Recognition of a Pseudomonas thioredoxin by a designed minibinder

A tryptophan, set on a helix beside a phenylalanine, was the most distinctive residue of the binding site on thioredoxin 1 from the Pseudomonas syringae group. Nearby loops added further aromatic and acidic side chains. The binder was an 81-residue design, and the best version at any stage served as the baseline for the next round of edits. Every structure and outcome described here reflects how a prediction model saw the interface, and none was measured in a laboratory.

Target sequence: MSVIVVNDDEFVKALEKKPPFLLAEFSRPGKNTFGEDDYSTRTGKIMDDLALEYDGKVVILRLPMESCEKTVKAYNVESVPTVIFFKQGERLETVTDFHLKFWFKTRLNEWLAQE

Starting binder: MVAEFKVSDYTVYILEDEDGNRVAVPVPSGKAKTLEDVKKAAMRLSSSVRRSTSESASIERVGDKTYLVAKVGGFEFEVRL

Backbone model:
Amino acid sequence: MSVIVVNDDEFVKALEKKPPFLLAEFSRPGKNTFGEDDYSTRTGKIMDDLALEYDGKVVILRLPMESCEKTVKAYNVESVPTVIFFKQGERLETVTDFHLKFWFKTRLNEWLAQE
Amino acid sequence: MVAEFKVSDYTVYILEDEDGNRVAVPVPSGKAKTLEDVKKAAMRLSSSVRRSTSESASIERVGDKTYLVAKVGGFEFEVRL
């Protein structure tokens, strides 16, 4: 299952289902000053990979900053990329700045092992 | 791990993933001996909450390369993008 792009209302509904683990990727994809993919875009590609690798174990949502203004305000998201980890619908960790896929896998595997 | 650079009393390790993304991991020189040590250091940096006012970033072009000059965890460094 790939990353699901949601708006504010769809995000609320997804959290209400209380999936065991959910990642919310806040995105504003673009290019840096040299015409290369910015960190938000690169994070999105990492989330795409993780959604496939953790299919059935972790729900991964993409929240475009422009489409999710209520959620952005509610969780005080001030930058991209930002990924918020939820457990059973409750915020577990907020991750800012760019991180490699191994970083996310390490965190996810630690949490899955605690089940 | 594709490179390391000594900066003051720190060694900045550059990690690269299969898609060519890079991150800089500053470690006190001599404190990391293996790739696993560097990865552990990256996990600690990423789990630390730091003052946002101590962080900055700028892009500097040197030749055909682009560098990110940043403050992370109280350190300033350049990392090749």

At the outset, the binder's second and third strands lay against target Phe98, Leu100 and Phe102, while its first helix met the target helix bearing Trp103. Its fourth and fifth strands reached target Phe34. All edits below refer to the binder.

Round 1. The edits p.Ser48Ala, in a loop, and p.Ser58Lys, in the fourth strand, replaced serines that had no lasting contact with the target. Predicted binding was stronger, and the pair entered the baseline. The binder shifted: Ala48 packed against target Tyr39, the backbone of Val49 hydrogen-bonded to that tyrosine, and Ala42 and Arg51 reached target Phe102 and Phe34, respectively. The losses included a salt bridge from Glu18 to target Lys101. Lys58 found no steady partner, making the alanine the likelier contributor.

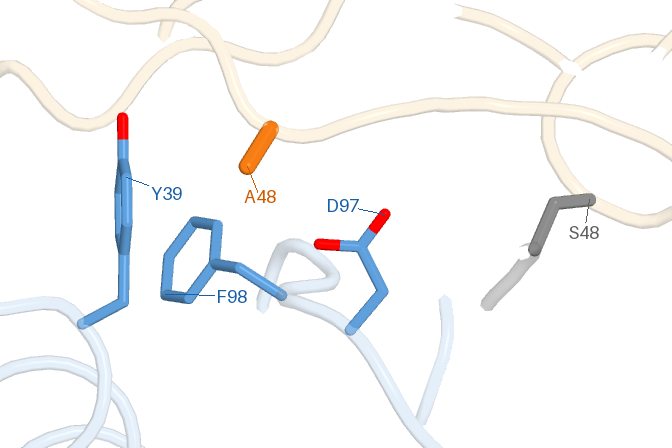
The edit p.Ser48Ala near target Tyr39, Asp97 and Phe98 (blue), with the old side chain (gray) overlaid on the pose of the new one (orange). Each close-up shows one of several predicted models, with close polar atoms joined by dashes; the text counts only contacts that most of the models share.

Round 2. In the second strand, p.Leu15Tyr replaced a leucine that rested on target Phe102. The edit was predicted to be severely damaging and was dropped. The variant could not be placed reliably on the target, perhaps because a larger ring with a polar tip fitted poorly where leucine had made a compact nonpolar contact.

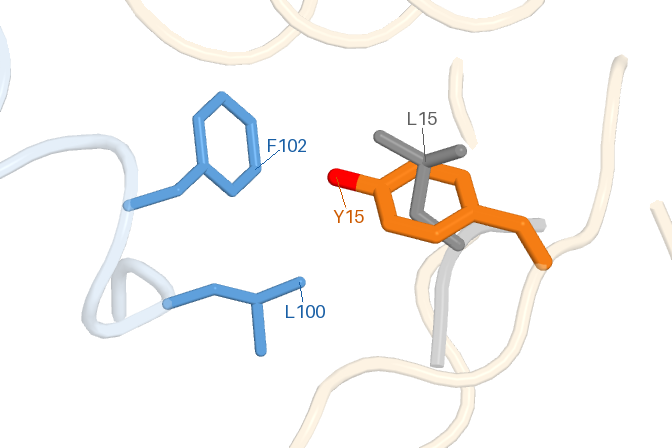
The edit p.Leu15Tyr, overlaid on the earlier pose beside target Leu100 and Phe102.

Round 3. The edit p.Met43Asn altered a first-helix residue that spanned target Trp103, Thr106 and Arg107 and shared a backbone hydrogen bond with the arginine. The variant was predicted to bind far more weakly, and the baseline stood. No dependable binding mode emerged. Short, polar asparagine probably could not reproduce the way a long, flexible methionine molds itself against a tryptophan and its neighbors.

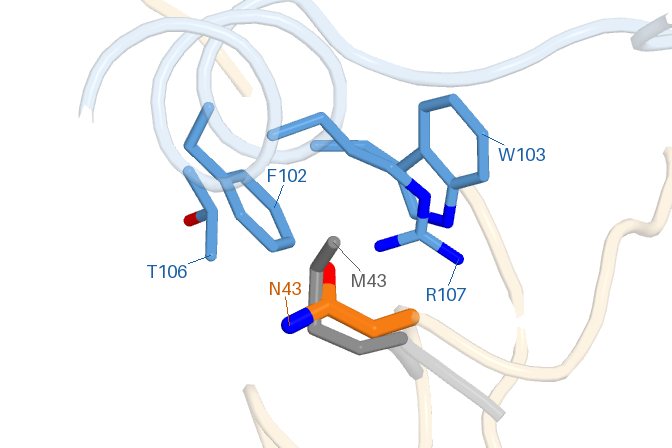
The edit p.Met43Asn with target Phe102, Trp103, Thr106 and Arg107.

Round 4. With p.Ala48Ser, the loop alanine touching target Tyr39 reverted to serine while Lys58 remained. This was predicted to weaken binding, so alanine stayed. Ser48 held no steady contact, and the binder moved, regaining its salt bridge to target Lys101 but losing the links from Val49 to target Tyr39 and from Arg51 to target Phe34. This isolated reversal suggested that a methyl group seated the loop on the tyrosine better than a side chain whose hydroxyl favors water.

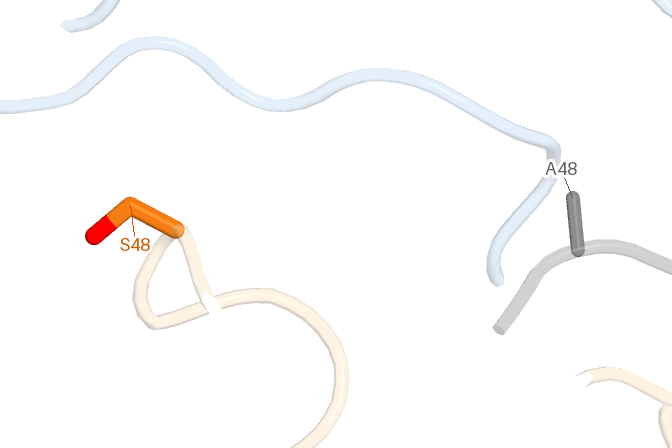
The edit p.Ala48Ser, with the old binder overlaid on the new pose and no target residue near enough to draw.

Round 5. The edits p.Lys39Met, p.Met43Asn, p.Arg51Pro and p.Ala57Pro came together. In the binder's helix, Lys39 had touched target Phe102 and Met43 the patch around Trp103. Loop residue Arg51 had lain against target Phe34 and formed a salt bridge with Glu36, while Ala57, in the fourth strand, had no steady partner. Predicted binding was much weaker, with no credible arrangement of the complex, and the set was discarded. The asparagine, already damaging alone, could have sufficed.

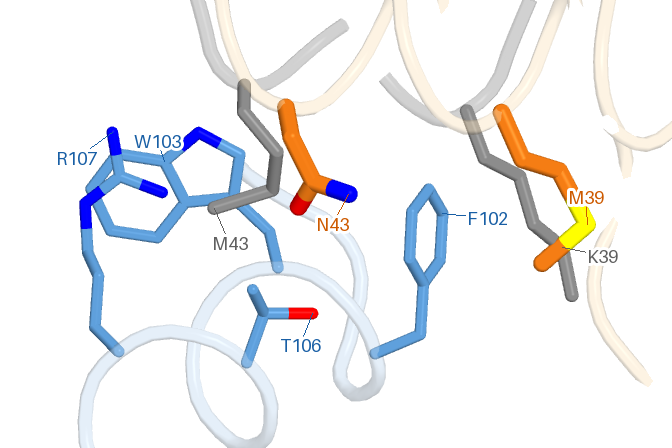
The edits p.Met43Asn and p.Lys39Met with target Phe102, Trp103, Thr106 and Arg107.

Round 6. Four loop edits were combined: p.Glu18Ile, p.Ser47Arg, p.Val49Met and p.Arg51Tyr. Glu18 and Ser47 had only grazed target Lys101 and Asp97, whereas Val49 had bonded through the backbone to target Tyr39, and Arg51 had engaged target Phe34 and Glu36. The combination was predicted to weaken binding greatly and was not kept. Its placement was uncertain. Loss of the arginine's charge pairing was one plausible cause, though no edit was isolated.

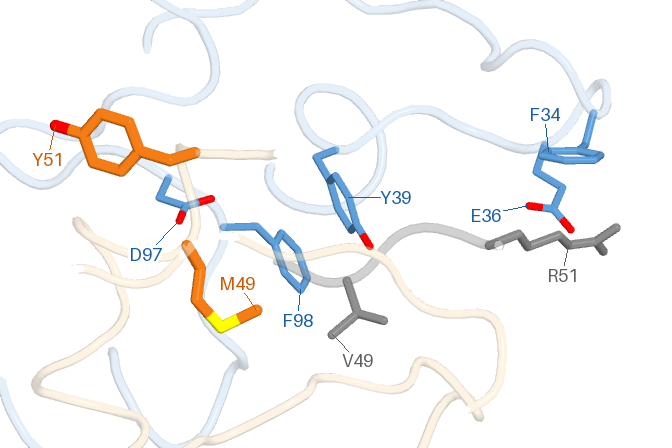
The edits p.Arg51Tyr and p.Val49Met, overlaid on the earlier pose near target Phe34, Glu36 and Tyr39.

Round 7. This round joined p.Asn21Asp and p.Val23Ile, in the third strand, with p.Ala42Phe and p.Ala48Tyr. Asn21 had hydrogen-bonded to target Arg42, Val23 had touched target Phe98 and Leu100, and the alanines had sat against target Phe102 and Tyr39, respectively. The set was predicted to be highly damaging and was rejected. No reliable complex was obtained, but crowding by aromatic rings in place of closely packed methyl groups was a reasonable suspicion.

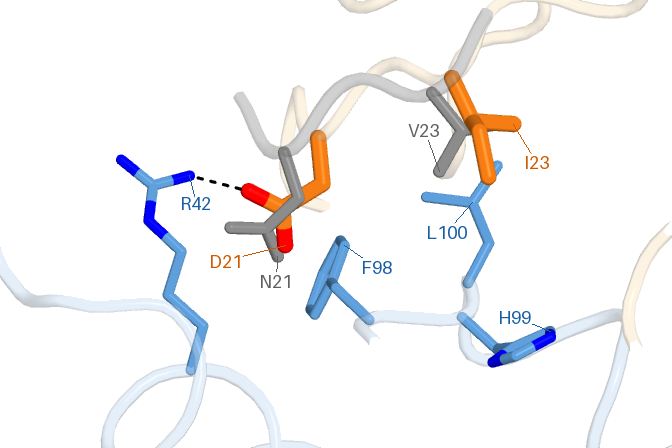
The edits p.Asn21Asp and p.Val23Ile with target Arg42, Phe98, His99 and Leu100.

Round 8. The edits were p.Asp17His, p.Glu18His, p.Ala48Ser and p.Arg51Leu. Asp17, in the second strand, had leaned on target Leu100, and Glu18 had brushed target Lys101. Ala48 and Arg51 had tied their loop to target Tyr39, Phe34 and Glu36. The design was predicted to bind much more weakly and was set aside. Its contacts could not be assigned, although losing the salt bridge may have compounded the known cost of Ser48.

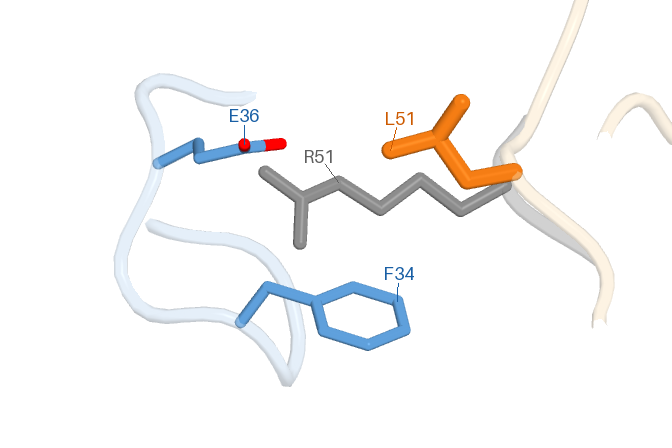
The edit p.Arg51Leu, overlaid on the earlier pose beside target Phe34 and Glu36.

Round 9. In the helix, p.Lys39Leu and p.Ala42Leu replaced residues touching target Phe102, while p.Ala48Ser and p.Arg51Tyr changed the loop's partners for target Tyr39, Phe34 and Glu36. Predicted binding was far weaker, and the baseline was retained. The binder had no well-defined position. Larger hydrophobic groups on the helix may have crowded the site, or simply failed to make up for the altered loop.

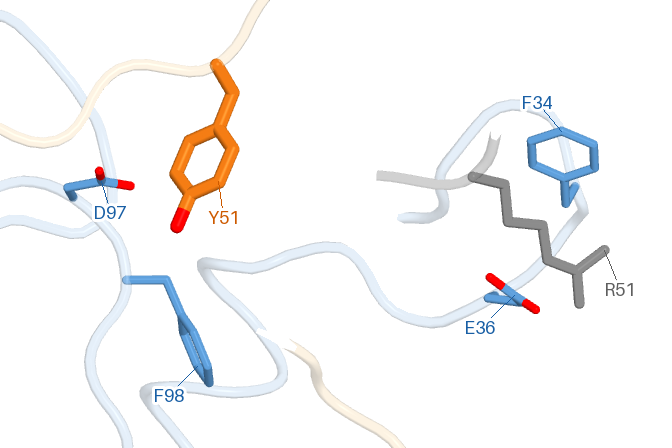
The edit p.Arg51Tyr, overlaid on the earlier pose with target Phe34, Glu36, Asp97 and Phe98.

Round 10. The single edit p.Leu45Tyr changed a loop residue with no persistent target contact. It was predicted to be advantageous and joined the baseline. Tyr45 made no steady contact either, so the interface did not explain the gain. An effect on the loop's own shape was possible.

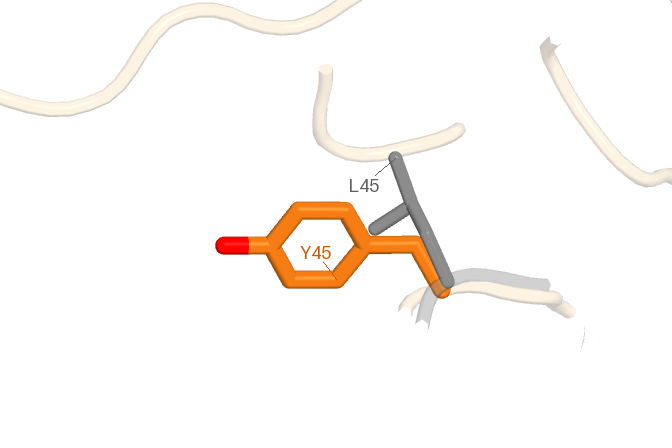
The edit p.Leu45Tyr, with no target residue close enough to draw.

Round 11. The loop edits p.Asp19Pro, p.Ser47Ile and p.Ala48Arg followed. Asp19 had sat near the like charge of target Asp49, Ser47 had skimmed target Asp97 and Phe98, and Ala48 had touched target Tyr39 while sharing a backbone hydrogen bond with Asp97. The set was predicted to be tolerated, with binding about unchanged, and was not adopted. Arg48 formed a salt bridge with target Asp97, and Pro19 a backbone hydrogen bond with target Arg42. These gains were perhaps offset as Val23 left target Phe98 and Ala42 lost its bond to target Trp103.

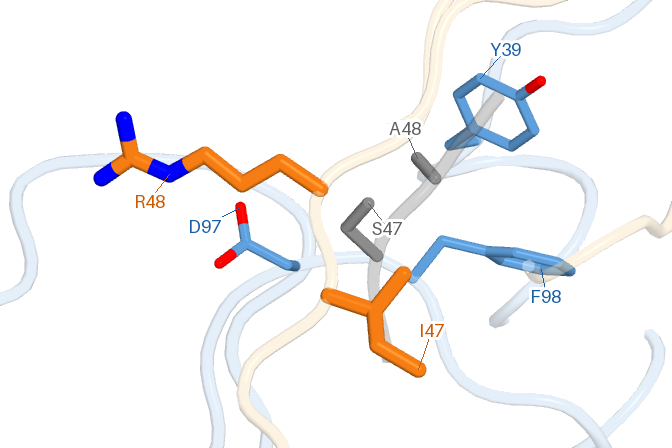
The edits p.Ala48Arg and p.Ser47Ile with target Tyr39, Asp97 and Phe98.

Round 12. Here p.Val49Ser accompanied the fourth-strand edits p.Ala57Leu and p.Val62Ile. Of the old residues, only Val49 had engaged the target, through its backbone bond to Tyr39. The variant was predicted to bind more tightly and became the baseline. Ser49 kept that bond, and the strand positions still lacked steady partners. Elsewhere, Arg50 settled against target Tyr39 and Thr53 against target Phe34, suggesting an indirect adjustment of the loop that could not be credited to any one edit.

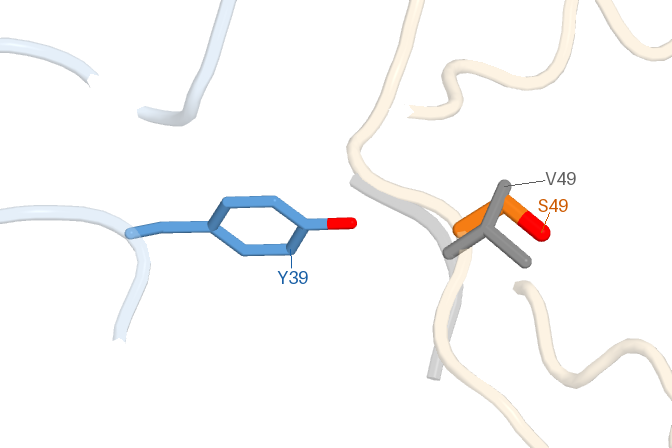
The edit p.Val49Ser beside target Tyr39.

Round 13. The edits p.Met43Ala, p.Ser46Ala and p.Arg51Phe changed the methionine on target Trp103, a loop serine hydrogen-bonded to target His99, and the arginine paired with target Glu36. Together they were predicted to weaken binding sharply, and none was kept. No trustworthy pose remained, probably because nonpolar surface, a hydroxyl and a complementary charge had all been removed at once.

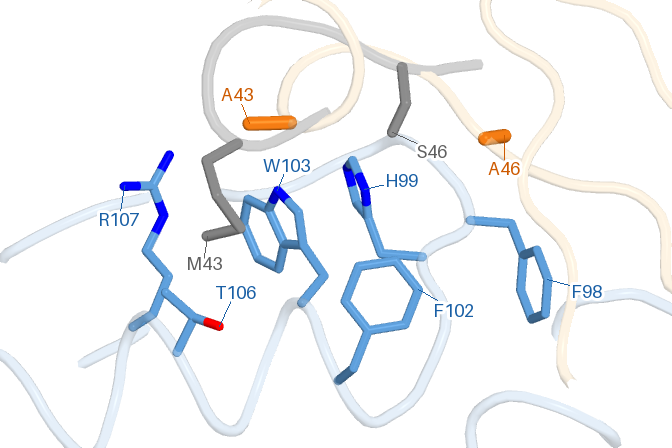
The edits p.Met43Ala and p.Ser46Ala near target His99, Trp103, Thr106 and Arg107.

Round 14. The loop edits p.Ser47Lys and p.Ser49Val came with p.Val69Lys and p.Phe75Tyr in the fifth and sixth strands. Ser47 had hydrogen-bonded to target Asp97 and Ser49 to target Tyr39, while neither strand residue had a regular partner. The set was predicted to strengthen binding and was carried forward. Lys47 lay against target Asp97, Val49 preserved the backbone bond, and Met43 extended to target Phe102, although Arg50 left target Tyr39. A positive charge beside the aspartate may have helped, but the strand edits, still without steady contacts, could also have contributed.

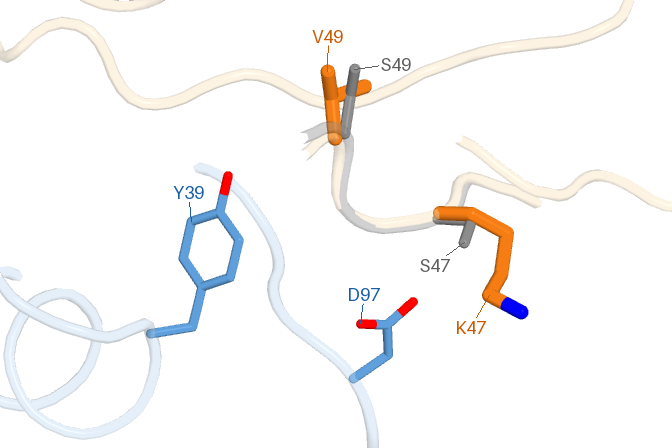
The edits p.Ser47Lys and p.Ser49Val with target Tyr39 and Asp97.

Round 15. The pair p.Leu15Tyr and p.Met43Asp replaced two residues on target Phe102, the methionine also covering target Trp103, Thr106 and Arg107. Predicted binding was very much weaker, and the pair was dropped. The complex was left unresolved. The tyrosine had already been damaging alone, and a carboxylate against aromatic rings probably added a cost for shedding water.

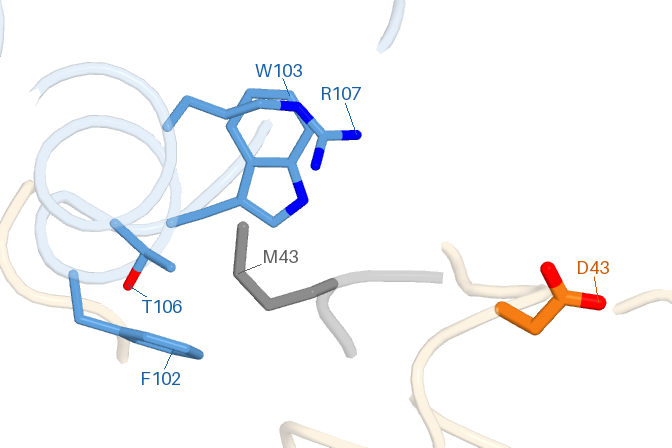
The edit p.Met43Asp, overlaid on the earlier pose with target Phe102, Trp103, Thr106 and Arg107.

Round 16. This round combined p.Asp17Val, p.Gly20Trp, p.Lys39Met and p.Val49Leu. Asp17 and Lys39 had rested on target Leu100 and Phe102, third-strand Gly20 had just reached target Arg42, and Val49 had bonded to target Tyr39. The edits were predicted to be strongly damaging and were discarded. With no secure placement, the cause remained open, though replacing glycine with bulky tryptophan could have strained the strand or obstructed the target.

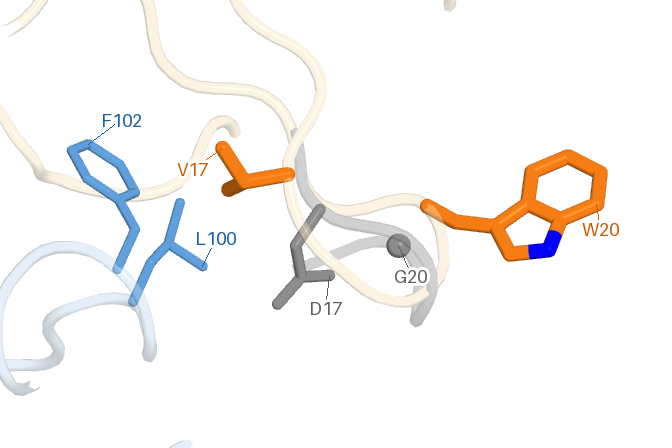
The edits p.Asp17Val and p.Gly20Trp with target Leu100 and Phe102.

Round 17. The edits p.Asp17Asn and p.Ala42Glu changed the strand residue on target Leu100 and the helix alanine whose backbone bonded to target Trp103. The variant was predicted to bind far more weakly, leaving the baseline in place. Asn17 still touched target Leu100, but Glu42 only grazed target Leu100, Phe102 and Trp103, and the hydrogen bond was gone. A larger, charged group at this nonpolar patch seemed the likelier cause, although neither edit was tested alone.

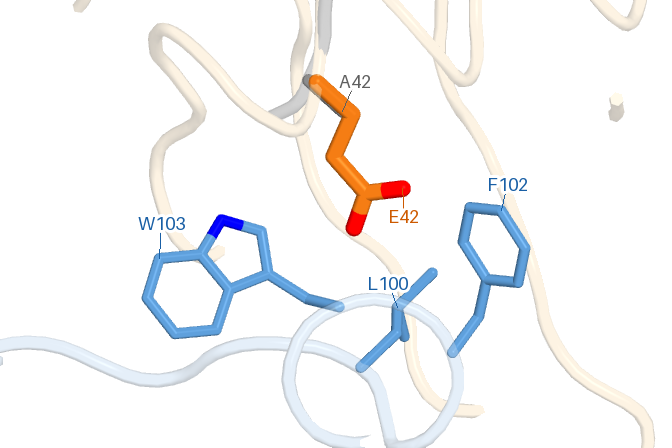
The edit p.Ala42Glu with target Leu100, Phe102 and Trp103.

The best design was the baseline from round 14, which had a confidently modelled interface and was predicted to bind far more tightly than the start. It carried p.Leu45Tyr, p.Ser47Lys, p.Ser48Ala, p.Ala57Leu, p.Ser58Lys, p.Val62Ile, p.Val69Lys and p.Phe75Tyr.

Final binder: MVAEFKVSDYTVYILEDEDGNRVAVPVPSGKAKTLEDVKKAAMRYSKAVRRSTSESLKIERIGDKTYLKAKVGGYEFEVRL

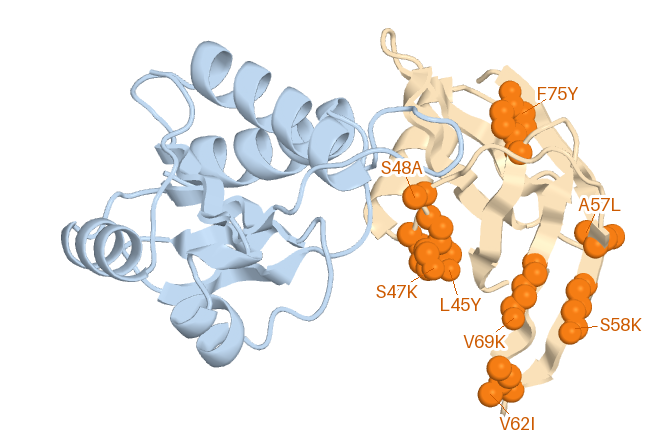
The final complex, with the target pale blue, the binder pale orange and the side chains that differ from the start as orange spheres.

Overall, the predictions favored a close nonpolar fit around target Phe102 and Trp103: a flexible methionine at binder position 43, leucine at 15 and a small alanine at 42, with Lys39 alongside. Binder Asp17, Asn21 and Val23 covered the adjoining target residues Leu100, Phe98 and Arg42. In the binder's loop, the favored arrangement placed Ser46 by target His99, Lys47 by target Asp97, Ala48 on target Tyr39, and Arg51 against target Phe34 and Glu36. Position 49 bonded through the backbone and accepted valine or serine.

The clearest things to avoid, each predicted to be damaging alone, were tyrosine at binder position 15, asparagine at 43 and serine at 48. Bulky or acidic residues at 42 and replacements of Arg51 were also disfavored, but that evidence came only from combined edits.